Side-chain replacements in a minibinder against a Eubacteriales nucleotidyltransferase domain

The target is a nucleotidyltransferase domain-containing protein from Eubacteriales.

Target sequence: MKNSQLENKLREFINGVDREYPIELAYLFGSYARGTENSQSDIDIALLFQNQYTKYEELIIRGQIIDKGLSVFSRPIDLVSLNSAPPLLKYEIIGDSLILKDSKTRSSFESLAIREYFDFQYYSRIYNEAVISRIRNDDYFAKKVE

Starting binder sequence: SDDDDEGLTAEERVARYKKILRRHLERAARLEKAAEGGDEEAEEEYEEAKEEAKEAIGRMLRRAARFSDDPRLLKRLVKELREAYAALL

Predicted starting complex, target first:
Amino acid sequence: MKNSQLENKLREFINGVDREYPIELAYLFGSYARGTENSQSDIDIALLFQNQYTKYEELIIRGQIIDKGLSVFSRPIDLVSLNSAPPLLKYEIIGDSLILKDSKTRSSFESLAIREYFDFQYYSRIYNEAVISRIRNDDYFAKKVE
Amino acid sequence: SDDDDEGLTAEERVARYKKILRRHLERAARLEKAAEGGDEEAEEEYEEAKEEAKEAIGRMLRRAARFSDDPRLLKRLVKELREAYAALL
Repeated sequence: MKNSQLENKLREFINGVDREYPIELAYLFGSYARGTENSQSDIDIALLFQNQYTKYEELIIRGQIIDKGLSVFSRPIDLVSLNSAPPLLKYEIIGDSLILKDSKTRSSFESLAIREYFDFQYYSRIYNEAVISRIRNDDYFAKKVE
Repeated sequence: SDDDDEGLTAEERVARYKKILRRHLERAARLEKAAEGGDEEAEEEYEEAKEEAKEAIGRMLRRAARFSDDPRLLKRLVKELREAYAALL
């Protein structure tokens, strides 16, 4: 951790949010987690909420948390909801982050996120190979017809 | 319209736009729940609320292009507006 004062403020902030919107897991990621932040870096936080929220509720809650963070920190917060994040983003976050709030479910959550990422990567590779194969076949047939 | 933004700082304008956005999202959330019960009148109100929200977001996006004094604050606002627009499709 590059700044224990900031880490303590973040944990206190997460505890405050947790009282209103129960949080299962919280991560600090991005430049602040790596210690590579500069004067223009946002504080990147990812949350897994305990409750299921509709898409509108999630947007409202995220906006409220970001607004509260502006009053607490000298830098803007960028907030990711892990409940709705795409597989690549979840994989990147769990692979390069600090735990701000832990729970017994973290191991299961991270294992699923890794499996979802590999499944996504597998289907992407199959799709790309099928597209490339179609392009080669079209080019090949066009040249042979000449 | 533009008169509503006169004399406001960038922070105050963004706060105002986020308040407008929140009101629309809260209304959409309530009407979506009512429409899930199969009530035709609730479904019509929900669709109208979505259209009104999209129109308001469009107006805010066009006005946000006039912000010049805090590009980071502008970028965050635009991101939130675009995400909300997508959710209303």

All structures and binding outcomes here are computed predictions, not laboratory measurements.

Round 1 makes the replacement Glu32Lys in the binder's first helix, and binding is expected to fall far below that of the starting design. Glu32 rests against the target's Tyr56, whereas the lysine variant cannot be placed reliably on the target. The charge reversal may be responsible, but no new contacts are available to confirm it. Glu32 stays.

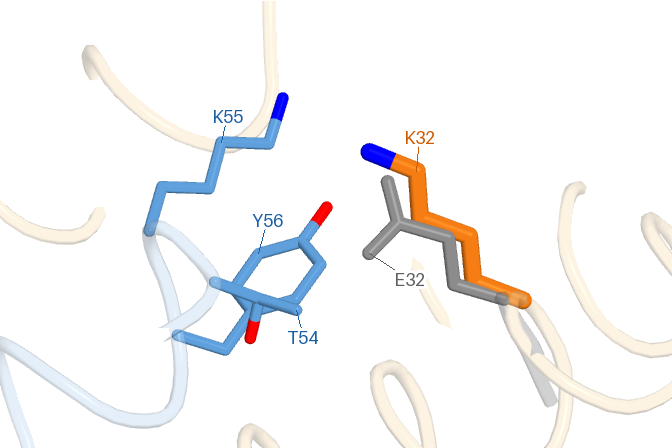
Glu32Lys overlaid on the earlier pose, with the old side chain gray, the new one orange and target residues Thr54, Lys55 and Tyr56 blue. These views use one predicted model apiece and draw its polar contacts as dashes; the text follows the consensus of the predictions, so the two can differ.

In round 2, Leu88Pro in the third helix leaves the binder's predicted hold much looser. Leu88 also lies against target Tyr56, and with proline no dependable binding arrangement emerges. Proline lacks both leucine's reach and the backbone NH that a helix uses, so lost packing and local distortion are both plausible causes. Leucine is retained.

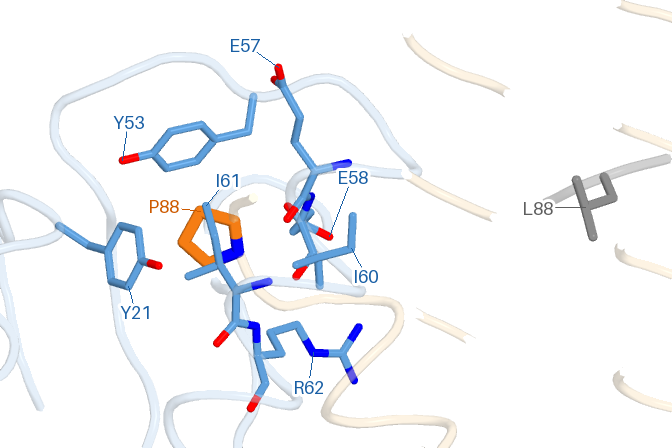
Leu88Pro superimposed on the earlier pose, with target residues including Glu57, Ile60 and Arg62.

Round 3 tries Ala29Glu in the first helix, and neither the variant nor the starting design is predicted to be the better binder. Alanine touches target Tyr56, while glutamate also reaches Thr54 and Glu57 and hydrogen bonds to Thr54. Placing a negative charge beside Glu57 may cancel that gain. The replacement is dropped.

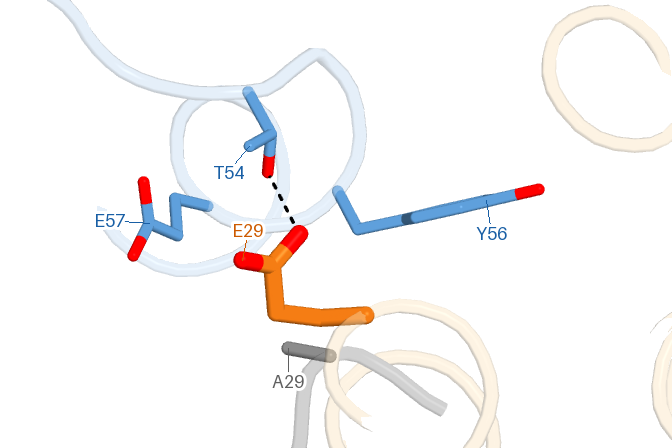
Ala29Glu with target Thr54, Tyr56 and Glu57.

When Ala87Val is modeled in round 4, the complex is about as stable as before. In the third helix, Ala87 sits against target Lys55 and Tyr56 and makes a backbone hydrogen bond to Lys55. Valine extends the packing to target Leu59 but loses that bond, apparently an even trade, so alanine remains.

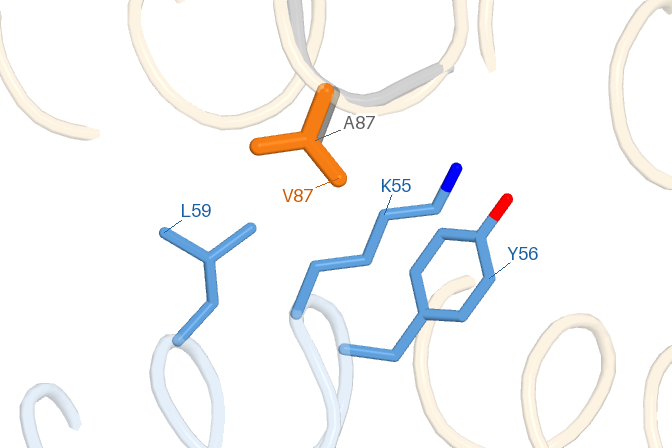
Ala87Val beside target Lys55, Tyr56 and Leu59, with the old binder overlaid on the new pose.

Round 5 puts Ala65Arg in the second helix, and binding is expected to increase greatly over the starting design. Neither side chain has a lasting contact with the target, so the effect seems indirect. Elsewhere, binder Arg76 gains a salt bridge to target Asp42 and a hydrogen bond to the backbone of target Ile77, while binder Arg72 leaves target Gln40. The third helix may be settling differently against the target. This variant becomes the best design so far.

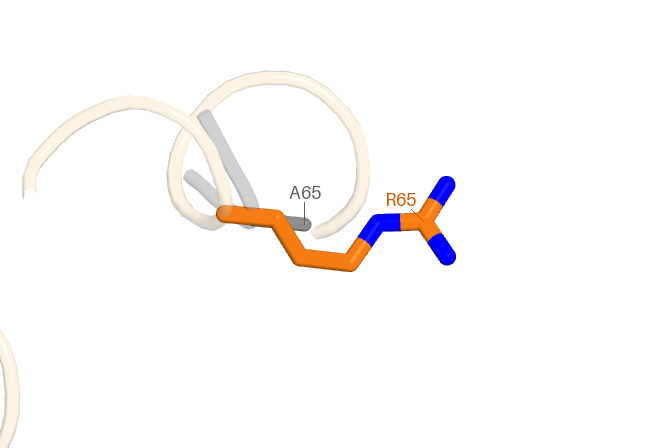
Ala65Arg, with no target residue near enough to show.

In round 6, Glu26Arg and Ala29Asn together leave the predicted hold tighter than in the best design so far. Binder position 26 touches target Ile60 both before and after. Asn29 keeps alanine's contact with target Tyr56 and hydrogen bonds to Thr54 and Glu57, and its neutral amide plausibly suits this acidic neighborhood better than glutamate does. Binder Arg22 also gains a salt bridge to target Asp67, although binder Arg76 loses its bond to the target backbone. Neither replacement can be credited alone, and both are carried forward.

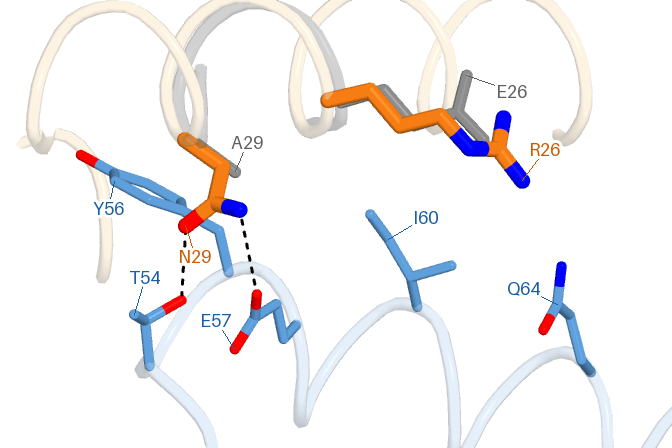
Glu26Arg and Ala29Asn with target Thr54, Tyr56, Glu57, Ile60 and Gln64.

Round 7 pairs Ala28Gly with Asn29Asp, and between this variant and the best design so far, the latter is predicted to bind far better. Ala28 and Asn29 both touch target Tyr56, with Asn29 also bonding to Thr54 and Glu57, but the variant has no trustworthy placement. Glycine removes a methyl group and tends to weaken helices, while aspartate swaps a hydrogen bond donor for a negative charge. Since glutamate is tolerated at position 29 in round 3, charge alone is an incomplete explanation. Both replacements are discarded.

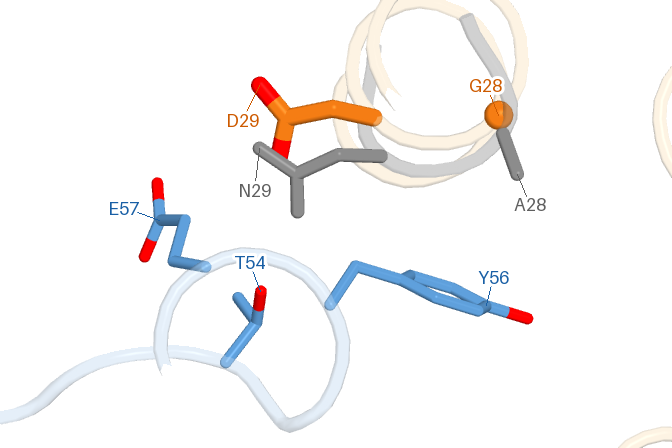
Ala28Gly and Asn29Asp overlaid on the earlier pose, near target Thr54, Tyr56 and Glu57.

When Leu25Phe is modeled in the first helix in round 8, the complex is strongly destabilized. Leucine nestles against target Tyr56 and Ile60, and phenylalanine touches these plus Leu59. However, binder Glu32 loses its contact with Tyr56, and binder Arg22 its packing against target Gly63. The ring may be too bulky to let the rest of the helix sit closely. Leu25 is kept.

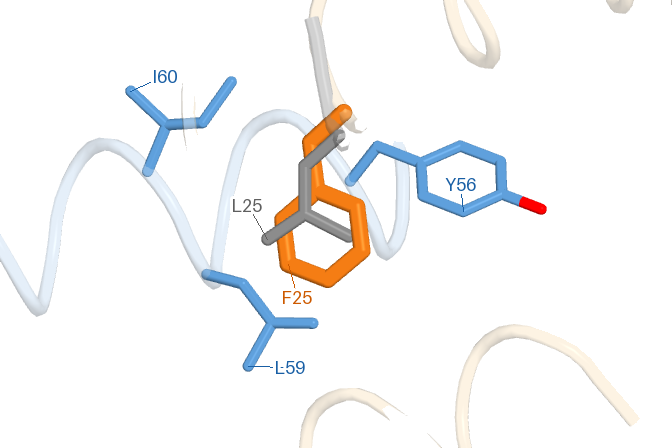
Leu25Phe with target Tyr56, Leu59 and Ile60, the old binder superimposed on the new pose.

In round 9, Glu32Arg with Leu88Met leaves the predicted grip much weaker. Both original residues contact target Tyr56, and the variant finds no convincing fit. This echoes round 1, hinting that a positive side chain is unwelcome at position 32, though the more flexible methionine could also contribute. Neither is adopted.

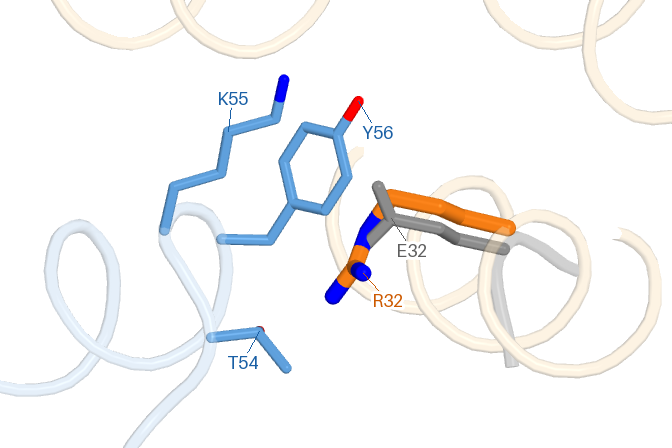
Glu32Arg overlaid on the earlier pose, beside target Thr54, Lys55 and Tyr56.

Round 10 compares Leu89Gln with the best design so far, and the better predicted binder is the variant. This residue is the binder's C-terminus and makes no persistent target contact in either form. A polar side chain may suit a loose chain end, but the contacts do not explain the gain. Gln89 is carried forward.

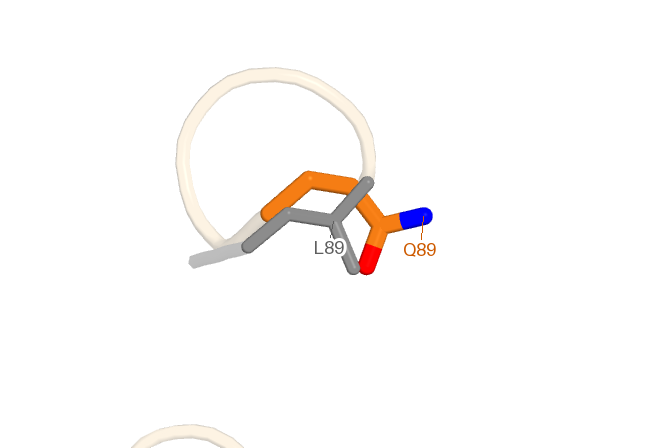
Leu89Gln, with no target residue within drawing range.

When Ala87Gly and Leu88His are modeled together in round 11, the complex is greatly destabilized. Beforehand, Ala87 makes a backbone hydrogen bond to target Lys55 and Leu88 leans on Tyr56. Afterward, the binder's position is too uncertain to read contacts from. Glycine may fray the helix end, and histidine may be too polar to stand in for leucine, but their effects cannot be separated. Both are set aside.

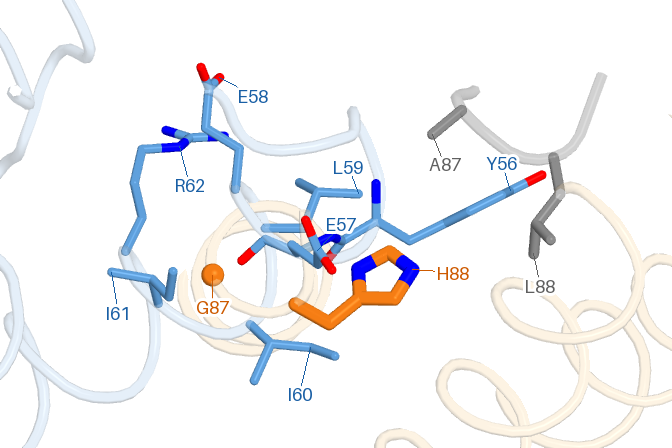
Ala87Gly and Leu88His superimposed on the earlier pose, with target residues Tyr56 through Arg62.

Round 12 makes Glu83Asp in the third helix, and binding is expected to stay about level with the best design so far. The shorter acid still forms a salt bridge with target Arg62, suggesting that charge matters more here than length. Binder Lys79 loses its bridge to target Asp78 without an evident net cost. Glu83 remains.

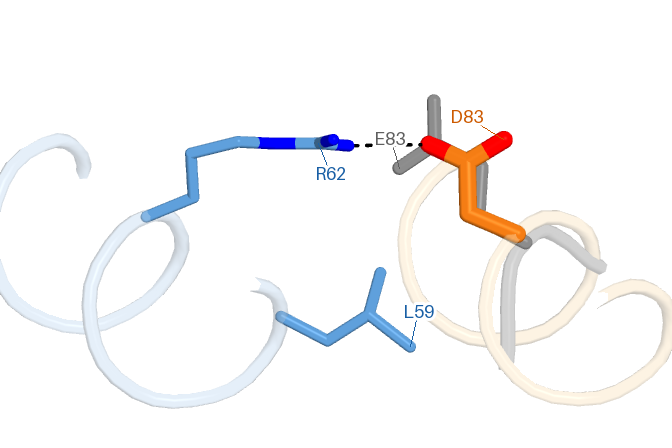
Glu83Asp with target Leu59 and Arg62.

With Asn29Leu in round 13, binding is expected to decrease relative to the best design so far. Leucine still touches target Tyr56 and Glu57, but its side chain cannot make asparagine's hydrogen bonds to Thr54 and Glu57. Because position 29 changes alone, this supports the idea that those bonds help. Asparagine is retained.

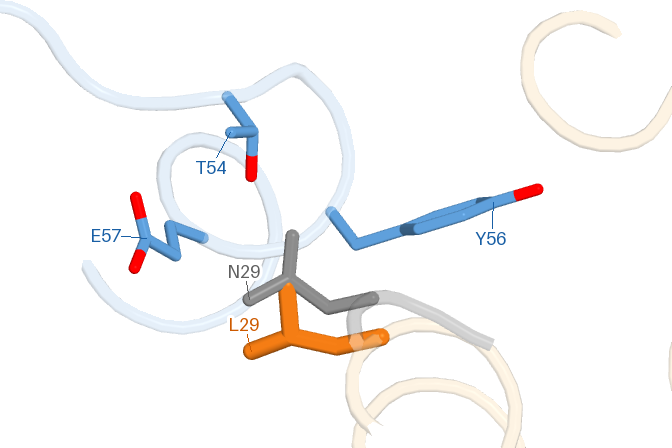
Asn29Leu with target Thr54, Tyr56 and Glu57.

In round 14, Asp70Gln leaves the predicted hold essentially as it was. The residue lies in the loop between the binder's second and third helices and engages the target in neither form, which may be why removing its charge matters little. Asp70 stays.

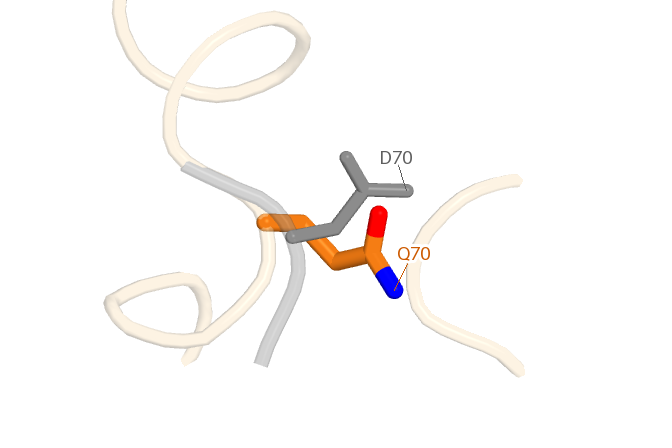
Asp70Gln, with no target residue close enough to appear.

Round 15 tries Lys50Arg in the second helix, and neither the variant nor the best design so far comes out ahead in predicted binding. Both side chains are positive and only graze target Tyr56. Binder Arg72 loses a salt bridge to target Asp42, with little apparent consequence. The replacement is not kept.

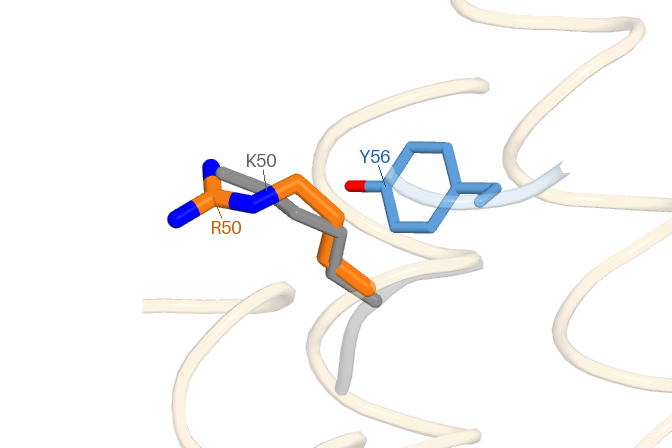
Lys50Arg near target Tyr56.

When Leu25Lys is modeled in round 16, the complex is severely destabilized. Leu25 at this stage covers target Tyr56, Leu59 and Ile60, while the lysine variant has no reliable bound arrangement. Burying a charge against this hydrophobic patch is probably costly, and together with round 8 this suggests that both shape and nonpolar character matter. Leucine stays.

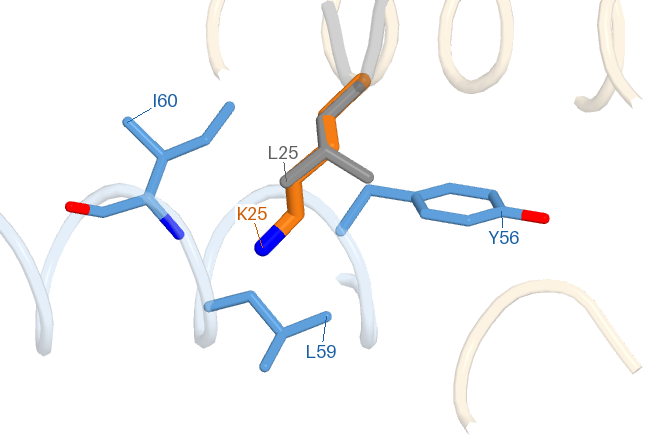
Leu25Lys overlaid on the earlier pose, with target Tyr56, Leu59 and Ile60.

The best design overall carries Glu26Arg, Ala29Asn, Ala65Arg and Leu89Gln. It is predicted to bind far better than the starting design, with a confidently modeled interface.

Final sequence: SDDDDEGLTAEERVARYKKILRRHLRRANRLEKAAEGGDEEAEEEYEEAKEEAKEAIGRMLRRARRFSDDPRLLKRLVKELREAYAALQ

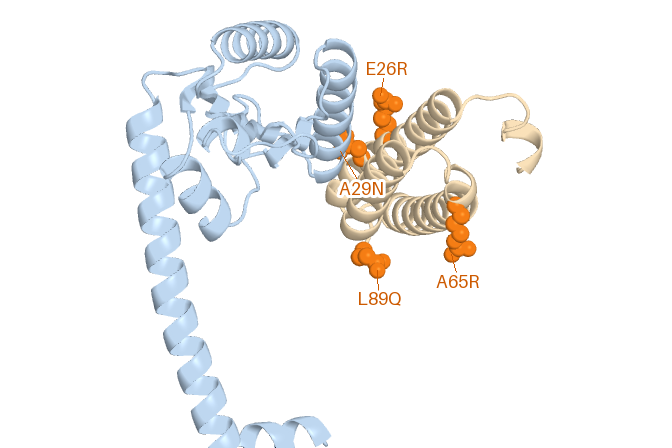
The whole final complex, with the target pale blue, the binder pale orange and the side chains changed from the start as orange spheres.

The predictions favor a binder that surrounds target Tyr56, here with Leu25, Ala28, Asn29, Glu32, Leu88 and the hydrogen-bonding Tyr46. Position 25 does best with a medium-sized aliphatic side chain against target Leu59 and Ile60, and position 29 with a neutral amide that bonds to target Thr54 and Glu57. Position 87 accepts alanine or valine.

Around this core, binder Lys18 and Arg22 pair with target Asp67, and binder Lys33, Arg72 and Lys79 with target Glu57, Asp42 and Asp78 respectively, though none of these positions is varied directly. Either acid at binder position 83 serves target Arg62. Away from direct contact, the predictions also favor arginine at 65 and glutamine at 89.

They disfavor phenylalanine or lysine at 25, leucine in place of Asn29, a positive side chain at 32 and proline at 88. Glycine at 28 or 87, aspartate at 29, and methionine or histidine at 88 also deserve caution, although each is seen only alongside another replacement.